A phenylalanine on a helix near the C-terminus stands out in a largely aliphatic site on the target, the transcriptional regulator MraZ. None of the binders described here has been made or assayed, so all structures and outcomes are predictions.

Target sequence: MRFKGEFFNAIDAKGRASIPAKFRETLSSVYGDERLIVTQSDGGLAAYPYQEWHKMLERVEALPSNDLKEAINLAIISPAVECSFDKQGRIQLPKAQRCYAGLESEIREIVVVGAIDKIMIWNRTKHIERREQAEAFLRAQSQELKNLGF

Starting minibinder, 72 residues: SYFEIFSFLISFAGLNEAVLFALLKYLKNEGVNLEEFLREFFKGNPYKFELYMKEVRKFLAREAAEARRRGQ

Predicted structure:
Amino acid sequence: MRFKGEFFNAIDAKGRASIPAKFRETLSSVYGDERLIVTQSDGGLAAYPYQEWHKMLERVEALPSNDLKEAINLAIISPAVECSFDKQGRIQLPKAQRCYAGLESEIREIVVVGAIDKIMIWNRTKHIERREQAEAFLRAQSQELKNLGF
Amino acid sequence: SYFEIFSFLISFAGLNEAVLFALLKYLKNEGVNLEEFLREFFKGNPYKFELYMKEVRKFLAREAAEARRRGQ
Repeated sequence: MRFKGEFFNAIDAKGRASIPAKFRETLSSVYGDERLIVTQSDGGLAAYPYQEWHKMLERVEALPSNDLKEAINLAIISPAVECSFDKQGRIQLPKAQRCYAGLESEIREIVVVGAIDKIMIWNRTKHIERREQAEAFLRAQSQELKNLGF
Repeated sequence: SYFEIFSFLISFAGLNEAVLFALLKYLKNEGVNLEEFLREFFKGNPYKFELYMKEVRKFLAREAAEARRRGQ
């Protein structure tokens, strides 16, 4: 049982993001540990169970290139922060991560997505725009083929 | 394998430019043809292929510009 599903949730003015109860239950039942390591990834935030985070760190250490390890350390590992749930099922996101993910100031809407071994947290507007861009690309490819007589 | 390294890093870092460029540099130095690699890796996924090919083109342009500065 791993993280699946897409949930339209909220972030409050203090930067506390609501995580679906289903995902918290998965943390307890599958990993036995409700703590999350949250970091910047792909324009949003990635939240890893402790076990999955340490597996990723071991794989990074085994990489064959020091330049690659340093890039990952600066971009992904260094910004990572441990988060715990409050009584309302929220986690506190640090300001730097909120800035990175476009979750500052008046932004209250997030999308929380199960990505099997991790949880992704997106700005809702950005998430919808990314989906629309992918759809537009596929439409253009289909139209281009029709225009060429395929 | 290079596919396993690539798969891991894009799942971990996505399109993060610093990580991706370091990865592309590593693969290129290992003798991998980047376009052929991406075409096979993203076979059946033209959206992802084009998304990453845009980054490959940026990477190669930077490498070419750096090579010209060093050659002067």

That phenylalanine, Phe137, meets binder helix 4, while binder helices 1 and 2 cover the target from Met56 to Ile76. Each round mutates the template, meaning the best binder so far.

## Round 1: F12K and V19M

With F12K and V19M, predicted binding is weaker than for the starting design. Binder Lys12 loses the phenylalanine's contacts with target Trp53, Val60, Ile72 and Ile76, and brings a positive charge near target Lys118. Binder Met19 also gives up target Ile72, so either mutation could contribute.

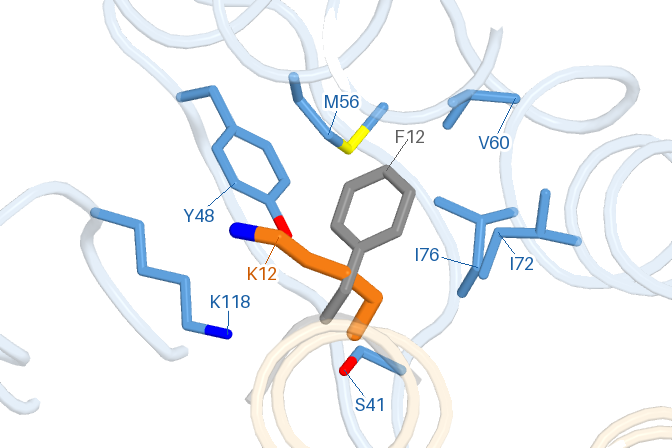
F12K, with the old side chain gray, the new one orange, and target residues including Tyr48, Met56 and Lys118 blue. Here and below, any dashes link polar atoms that lie close in one sampled model; the description keeps to bonds found in a majority of the models.

## Round 2: F8Y

F8Y scores below the template. On binder helix 1, Phe8 lies against target Met56, Arg59, Val60 and Leu63. Tyrosine hydrogen-bonds to the Met56 backbone but retains packing only with Arg59, suggesting that accommodating the hydroxyl pulls the ring off its nonpolar seat.

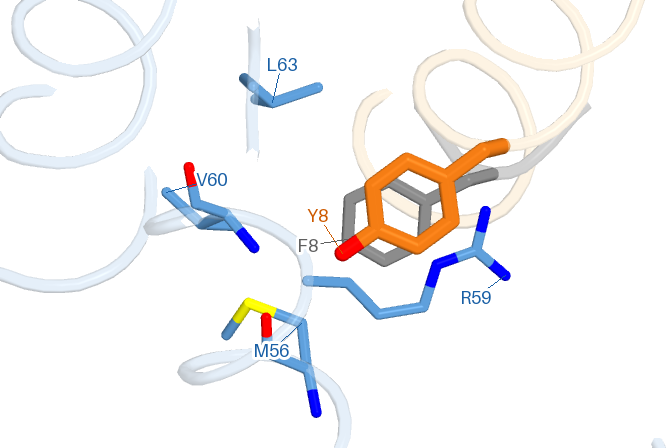
F8Y beside target Met56, Arg59, Val60 and Leu63.

## Round 3: F8Y and L9E

Pairing F8Y with L9E is predicted to be deleterious. The tyrosine rests against target Arg59 alone. Binder Leu9 covers target Leu68 and Ile72, whereas glutamate finds no stable partner, plausibly because those side chains offer nothing to a charge.

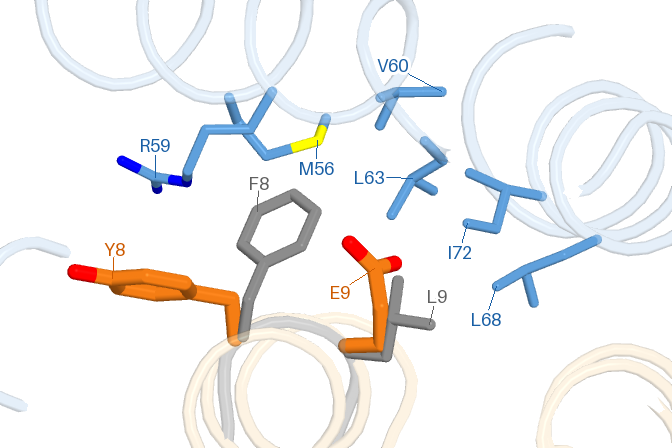
F8Y and L9E with target Arg59, Leu68 and Ile72.

## Round 4: Y26N

Y26N makes the design far less likely to bind, by the model. Tyr26, on binder helix 2, lies across the target loop at Pro64 and Ser65, while asparagine only grazes Ser65. Aromatic rings stack well against proline, and losing that pairing probably explains the drop.

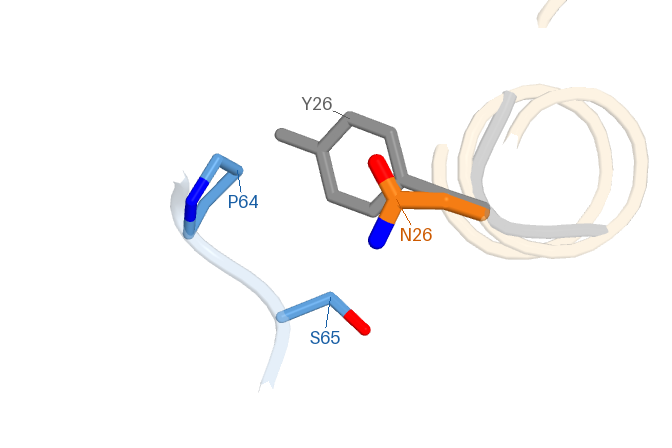
Y26N next to target Pro64 and Ser65.

## Round 5: E4V and F12M

The variant with E4V and F12M scores above the template and replaces it. Binder position 4 hardly reaches target Arg59 with either side chain. Binder Met12 keeps the backbone hydrogen bond to target Ser41 and contacts with Met56, Val60, Ile72 and Ile76, but leaves Tyr48 and Trp53. A flexible nonpolar chain may fit more easily than a ring, though this round cannot separate the mutations.

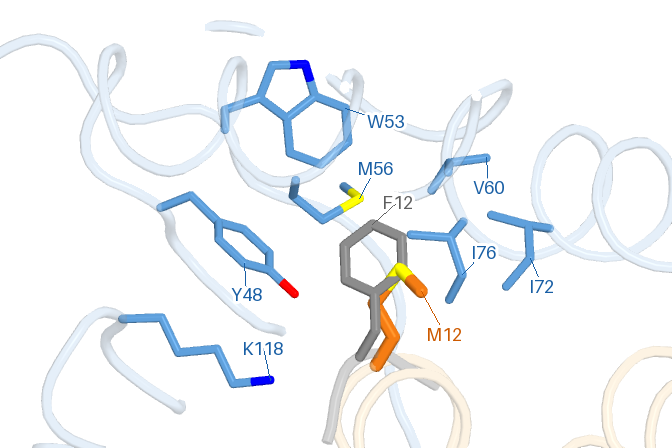
F12M among target Tyr48, Trp53, Met56 and Ile72.

## Round 6: A13N and N16W

Predicted binding is much weaker with A13N and N16W. In the binder loop, Asn16 only brushes target Ala75, while tryptophan spreads over Gln40, Ser41, Ala75, Ile76 and Tyr100 and makes a backbone hydrogen bond to Asp42. Binder Asn13 sets a polar amide against target Ile76 in place of a methyl. That mismatch, or displacement by the bulky indole, may outweigh the added contacts.

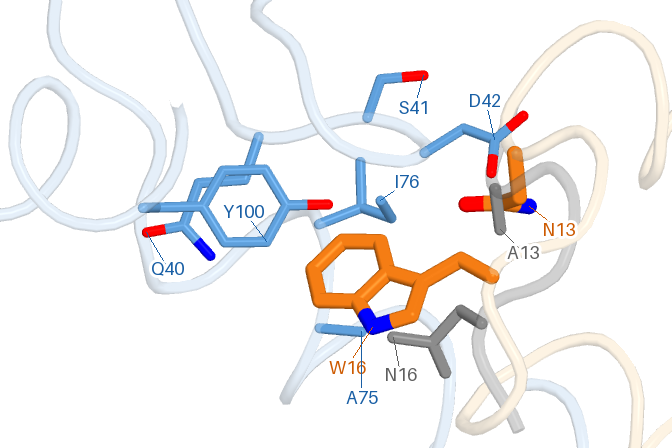
N16W and A13N near target Gln40, Asp42, Ile76 and Tyr100.

## Round 7: A22W and Y26Q

Together, A22W and Y26Q score far below the template. Beforehand, binder Ala22 touches target Leu68, and binder Tyr26 spans target Pro64, Ser65 and Leu68. The variant cannot be placed reliably, so its contacts are unknown, although round 4 makes the missing tyrosine a reasonable suspect.

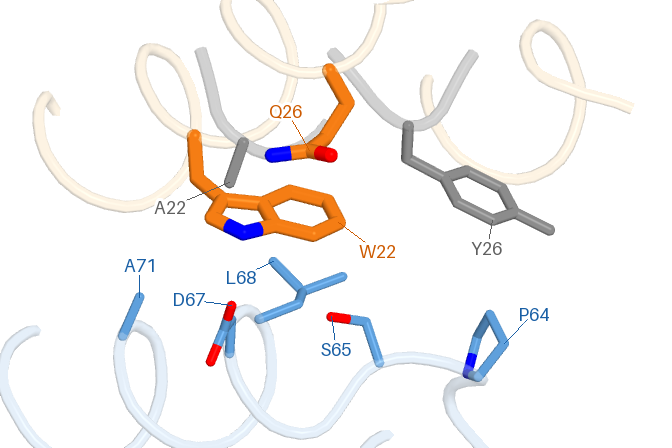
A22W and Y26Q with target Pro64, Ser65 and Leu68.

## Round 8: M12I and A18L

The combination of M12I and A18L is predicted to be beneficial, and both enter the template. Binder Ile12 holds target Ser41, Met56 and Ile72 while releasing Val60 and Ile76. On binder helix 2, Leu18 reaches target Ala71 and Leu74, where alanine scarcely meets Ala71. Either the added nonpolar cover or isoleucine's more rigid shape could help.

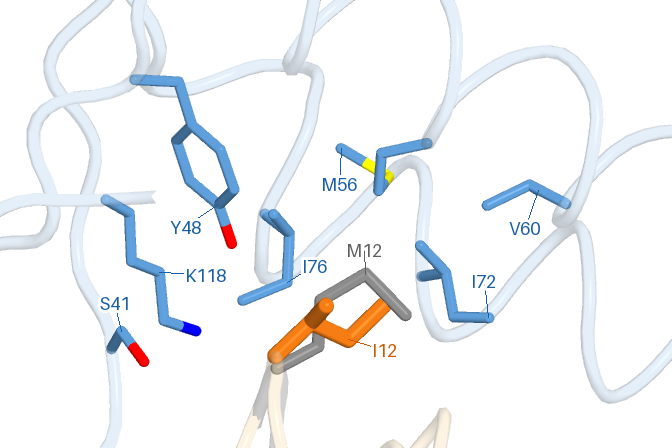
M12I among target Ser41, Met56, Val60, Ile72 and Ile76.

## Round 9: A13M and Y47I

By the model, a binder with A13M and Y47I is much less likely to bind. Binder Ala13 fits against target Ile76, but methionine only skims it, perhaps for lack of room. Binder Ile47 keeps target Phe137 and adds Leu138, yet loses the tyrosine's contacts with Gln133 and Ala134. The cost could arise at either position.

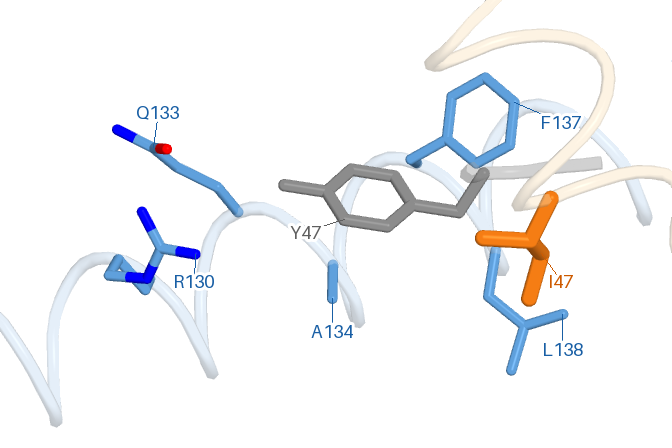
Y47I facing target Gln133, Ala134, Phe137 and Leu138.

## Round 10: V4E

V4E is predicted to be neutral, and the template keeps valine. Neither side chain makes more than glancing contact with target Arg59. Since reversing E4V changes so little, F12M is the likelier source of the gain in round 5.

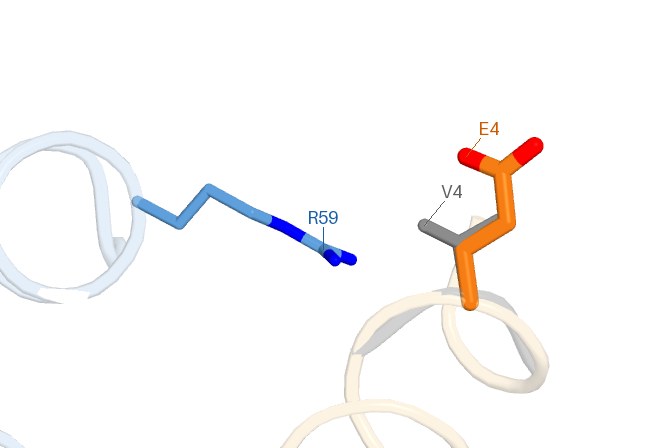
V4E beside target Arg59.

## Round 11: F8I

F8I gives weaker predicted binding. Isoleucine retains target Arg59 but misses Met56, Val60 and Leu63. Nonpolar character alone seems insufficient at binder position 8, where the reach and flat shape of a phenyl ring probably matter too.

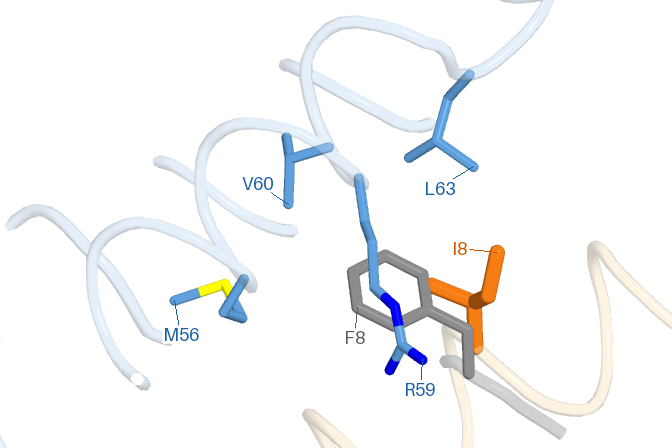
F8I with target Met56, Arg59, Val60 and Leu63.

## Round 12: I12F and A22W

With I12F and A22W, the design scores below the template. Binder Phe12 regains target Tyr48, Trp53, Val60 and Ile76, and binder Trp22 presses against target Asp67, Leu68 and Ala71, which alanine only approaches. These added contacts do not explain the decline, though crowding by either ring is possible.

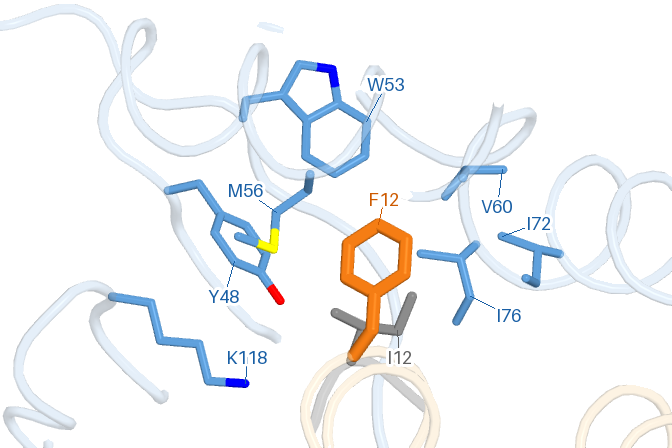
I12F among target Tyr48, Trp53, Val60 and Ile76.

## Round 13: V19L and Y47W

V19L plus Y47W is predicted to be strongly deleterious. Binder Leu19 meets target Ala71 and Ile72 just as valine does, but its neighbour Leu18 loses target Ala71. Binder Trp47 keeps target Ala134 and Phe137 and drops Gln133. Such modest shifts leave the size of the loss unexplained.

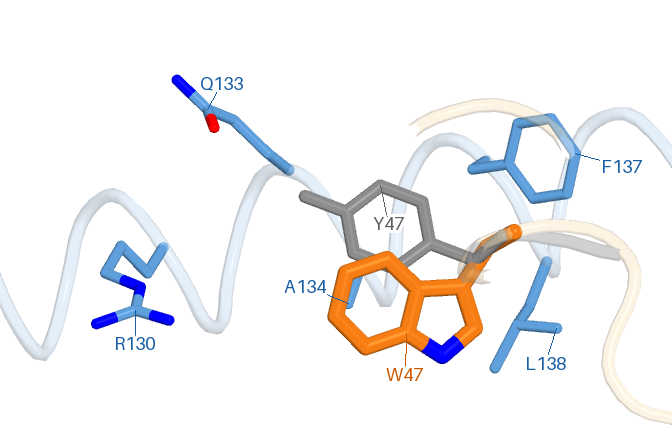
Y47W facing target Gln133, Ala134 and Phe137.

## Round 14: F8W and A22L

F8W and A22L leave predicted binding far weaker. Binder Trp8 touches the same target residues as phenylalanine, and binder Leu22 settles against target Asp67. Elsewhere, binder Ala13, Leu23 and Tyr26 lose target Ile76, Leu68 and Ser65 respectively, suggesting that the added bulk shifts both helices.

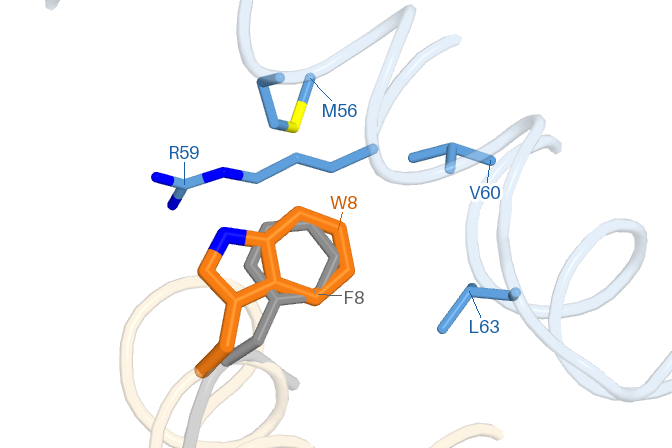
F8W against target Met56, Arg59, Val60 and Leu63.

## Round 15: I5T and F8N

The I5T and F8N variant scores far below the template. Binder Thr5 preserves isoleucine's contact with target Pro64. Binder Asn8 trades all the ring's packing for a hydrogen bond to target Arg59, probably a poor exchange, although the threonine may share the cost.

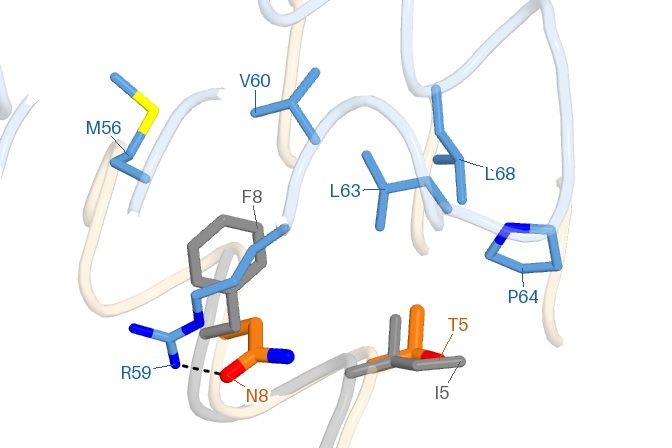
F8N and I5T near target Met56, Arg59 and Pro64.

## Round 16: L9V

L9V is more likely to bind, by the model, and joins the template. Leucine contacts target Leu68 and Ile72, whereas valine contacts Leu63 and Leu68. The gain belongs to this mutation alone, and may reflect a shorter branched side chain letting binder helix 1 sit more comfortably.

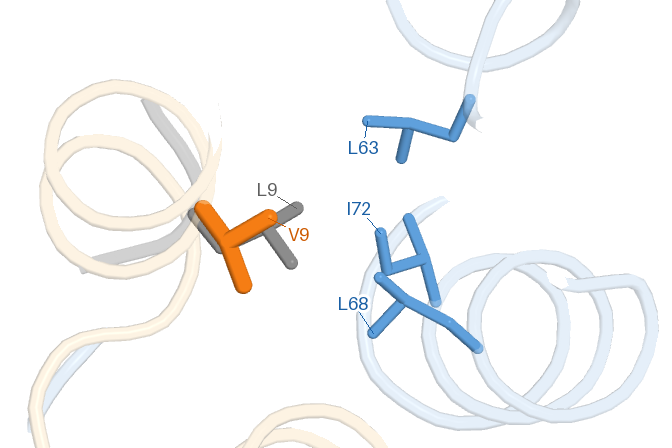
L9V among target Leu63, Leu68 and Ile72.

## Round 17: A13E

Predicted binding is weaker with A13E. Glutamate keeps alanine's contact with target Ile76 and adds hydrogen bonds to Ser41 and the Asp42 backbone. Those bonds may not repay the cost of stripping water from a carboxylate near an acidic residue.

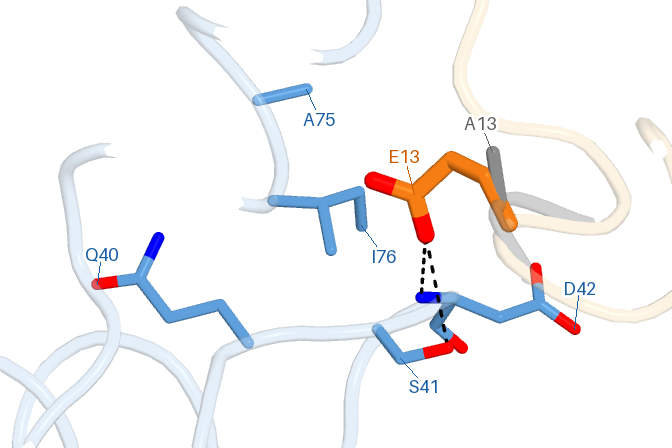
A13E beside target Ser41, Asp42 and Ile76.

## Round 18: A22Q

A22Q scores about level with the template and is not carried forward. Glutamine extends alanine's contact with target Leu68 to Asp67 and Ala71. The position evidently tolerates a flexible polar side chain, but the wider contact brings no predicted benefit.

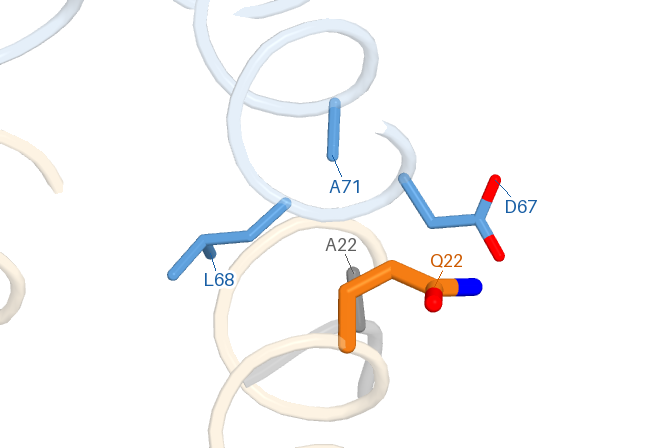
A22Q with target Asp67, Leu68 and Ala71.

## Round 19: L18N

L18N leaves predicted binding essentially unchanged, so leucine stays. Asparagine loses target Leu74 and only brushes Ala71. This packing therefore looks dispensable, which points to M12I as the more probable contributor in round 8.

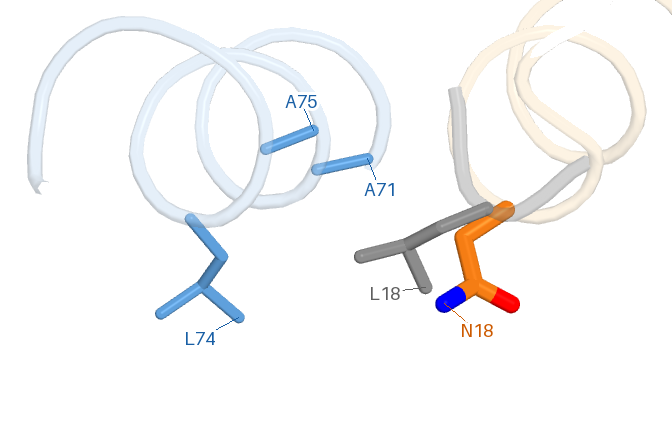
L18N near target Ala71, Leu74 and Ala75.

## The resulting design

The best design carries E4V, L9V, F12I and A18L. It scores far above the start, and its interface is modelled with confidence.

Final sequence: SYFVIFSFVISIAGLNELVLFALLKYLKNEGVNLEEFLREFFKGNPYKFELYMKEVRKFLAREAAEARRRGQ

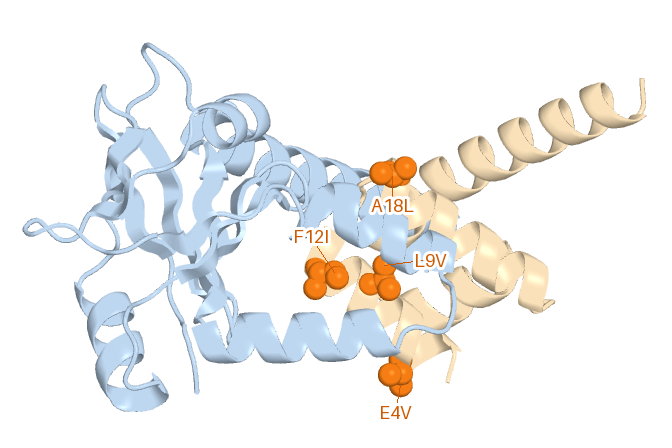
The whole final complex, with the target pale blue, the binder pale orange and the side chains that differ from the start as orange spheres.

The predictions favor a closely fitted nonpolar face on binder helix 1. Phe8 suits target Met56, Arg59, Val60 and Leu63 better than tyrosine or isoleucine does. Beside it, the preference runs to compact side chains: valine at 9, probably isoleucine at 12, and alanine at 13 against target Ile76. Backbone hydrogen bonds link binder Ser11, Ile12 and Leu15 to target Lys118, Ser41 and Asp42 respectively.

On binder helix 2, the predictions favor aromatic Tyr26 over target Pro64 and Ser65, while positions 18 and 22, like position 4, allow some variation. Binder Val19 against target Ala71 and Ile72, and binder Tyr47 against target Phe137, look worth keeping, though both are varied only alongside other mutations. The lower-scoring designs argue against charge at 9, 12 or 13, polar groups at 8, a small amide at 26, and extra bulk across the interface, even where it adds contacts.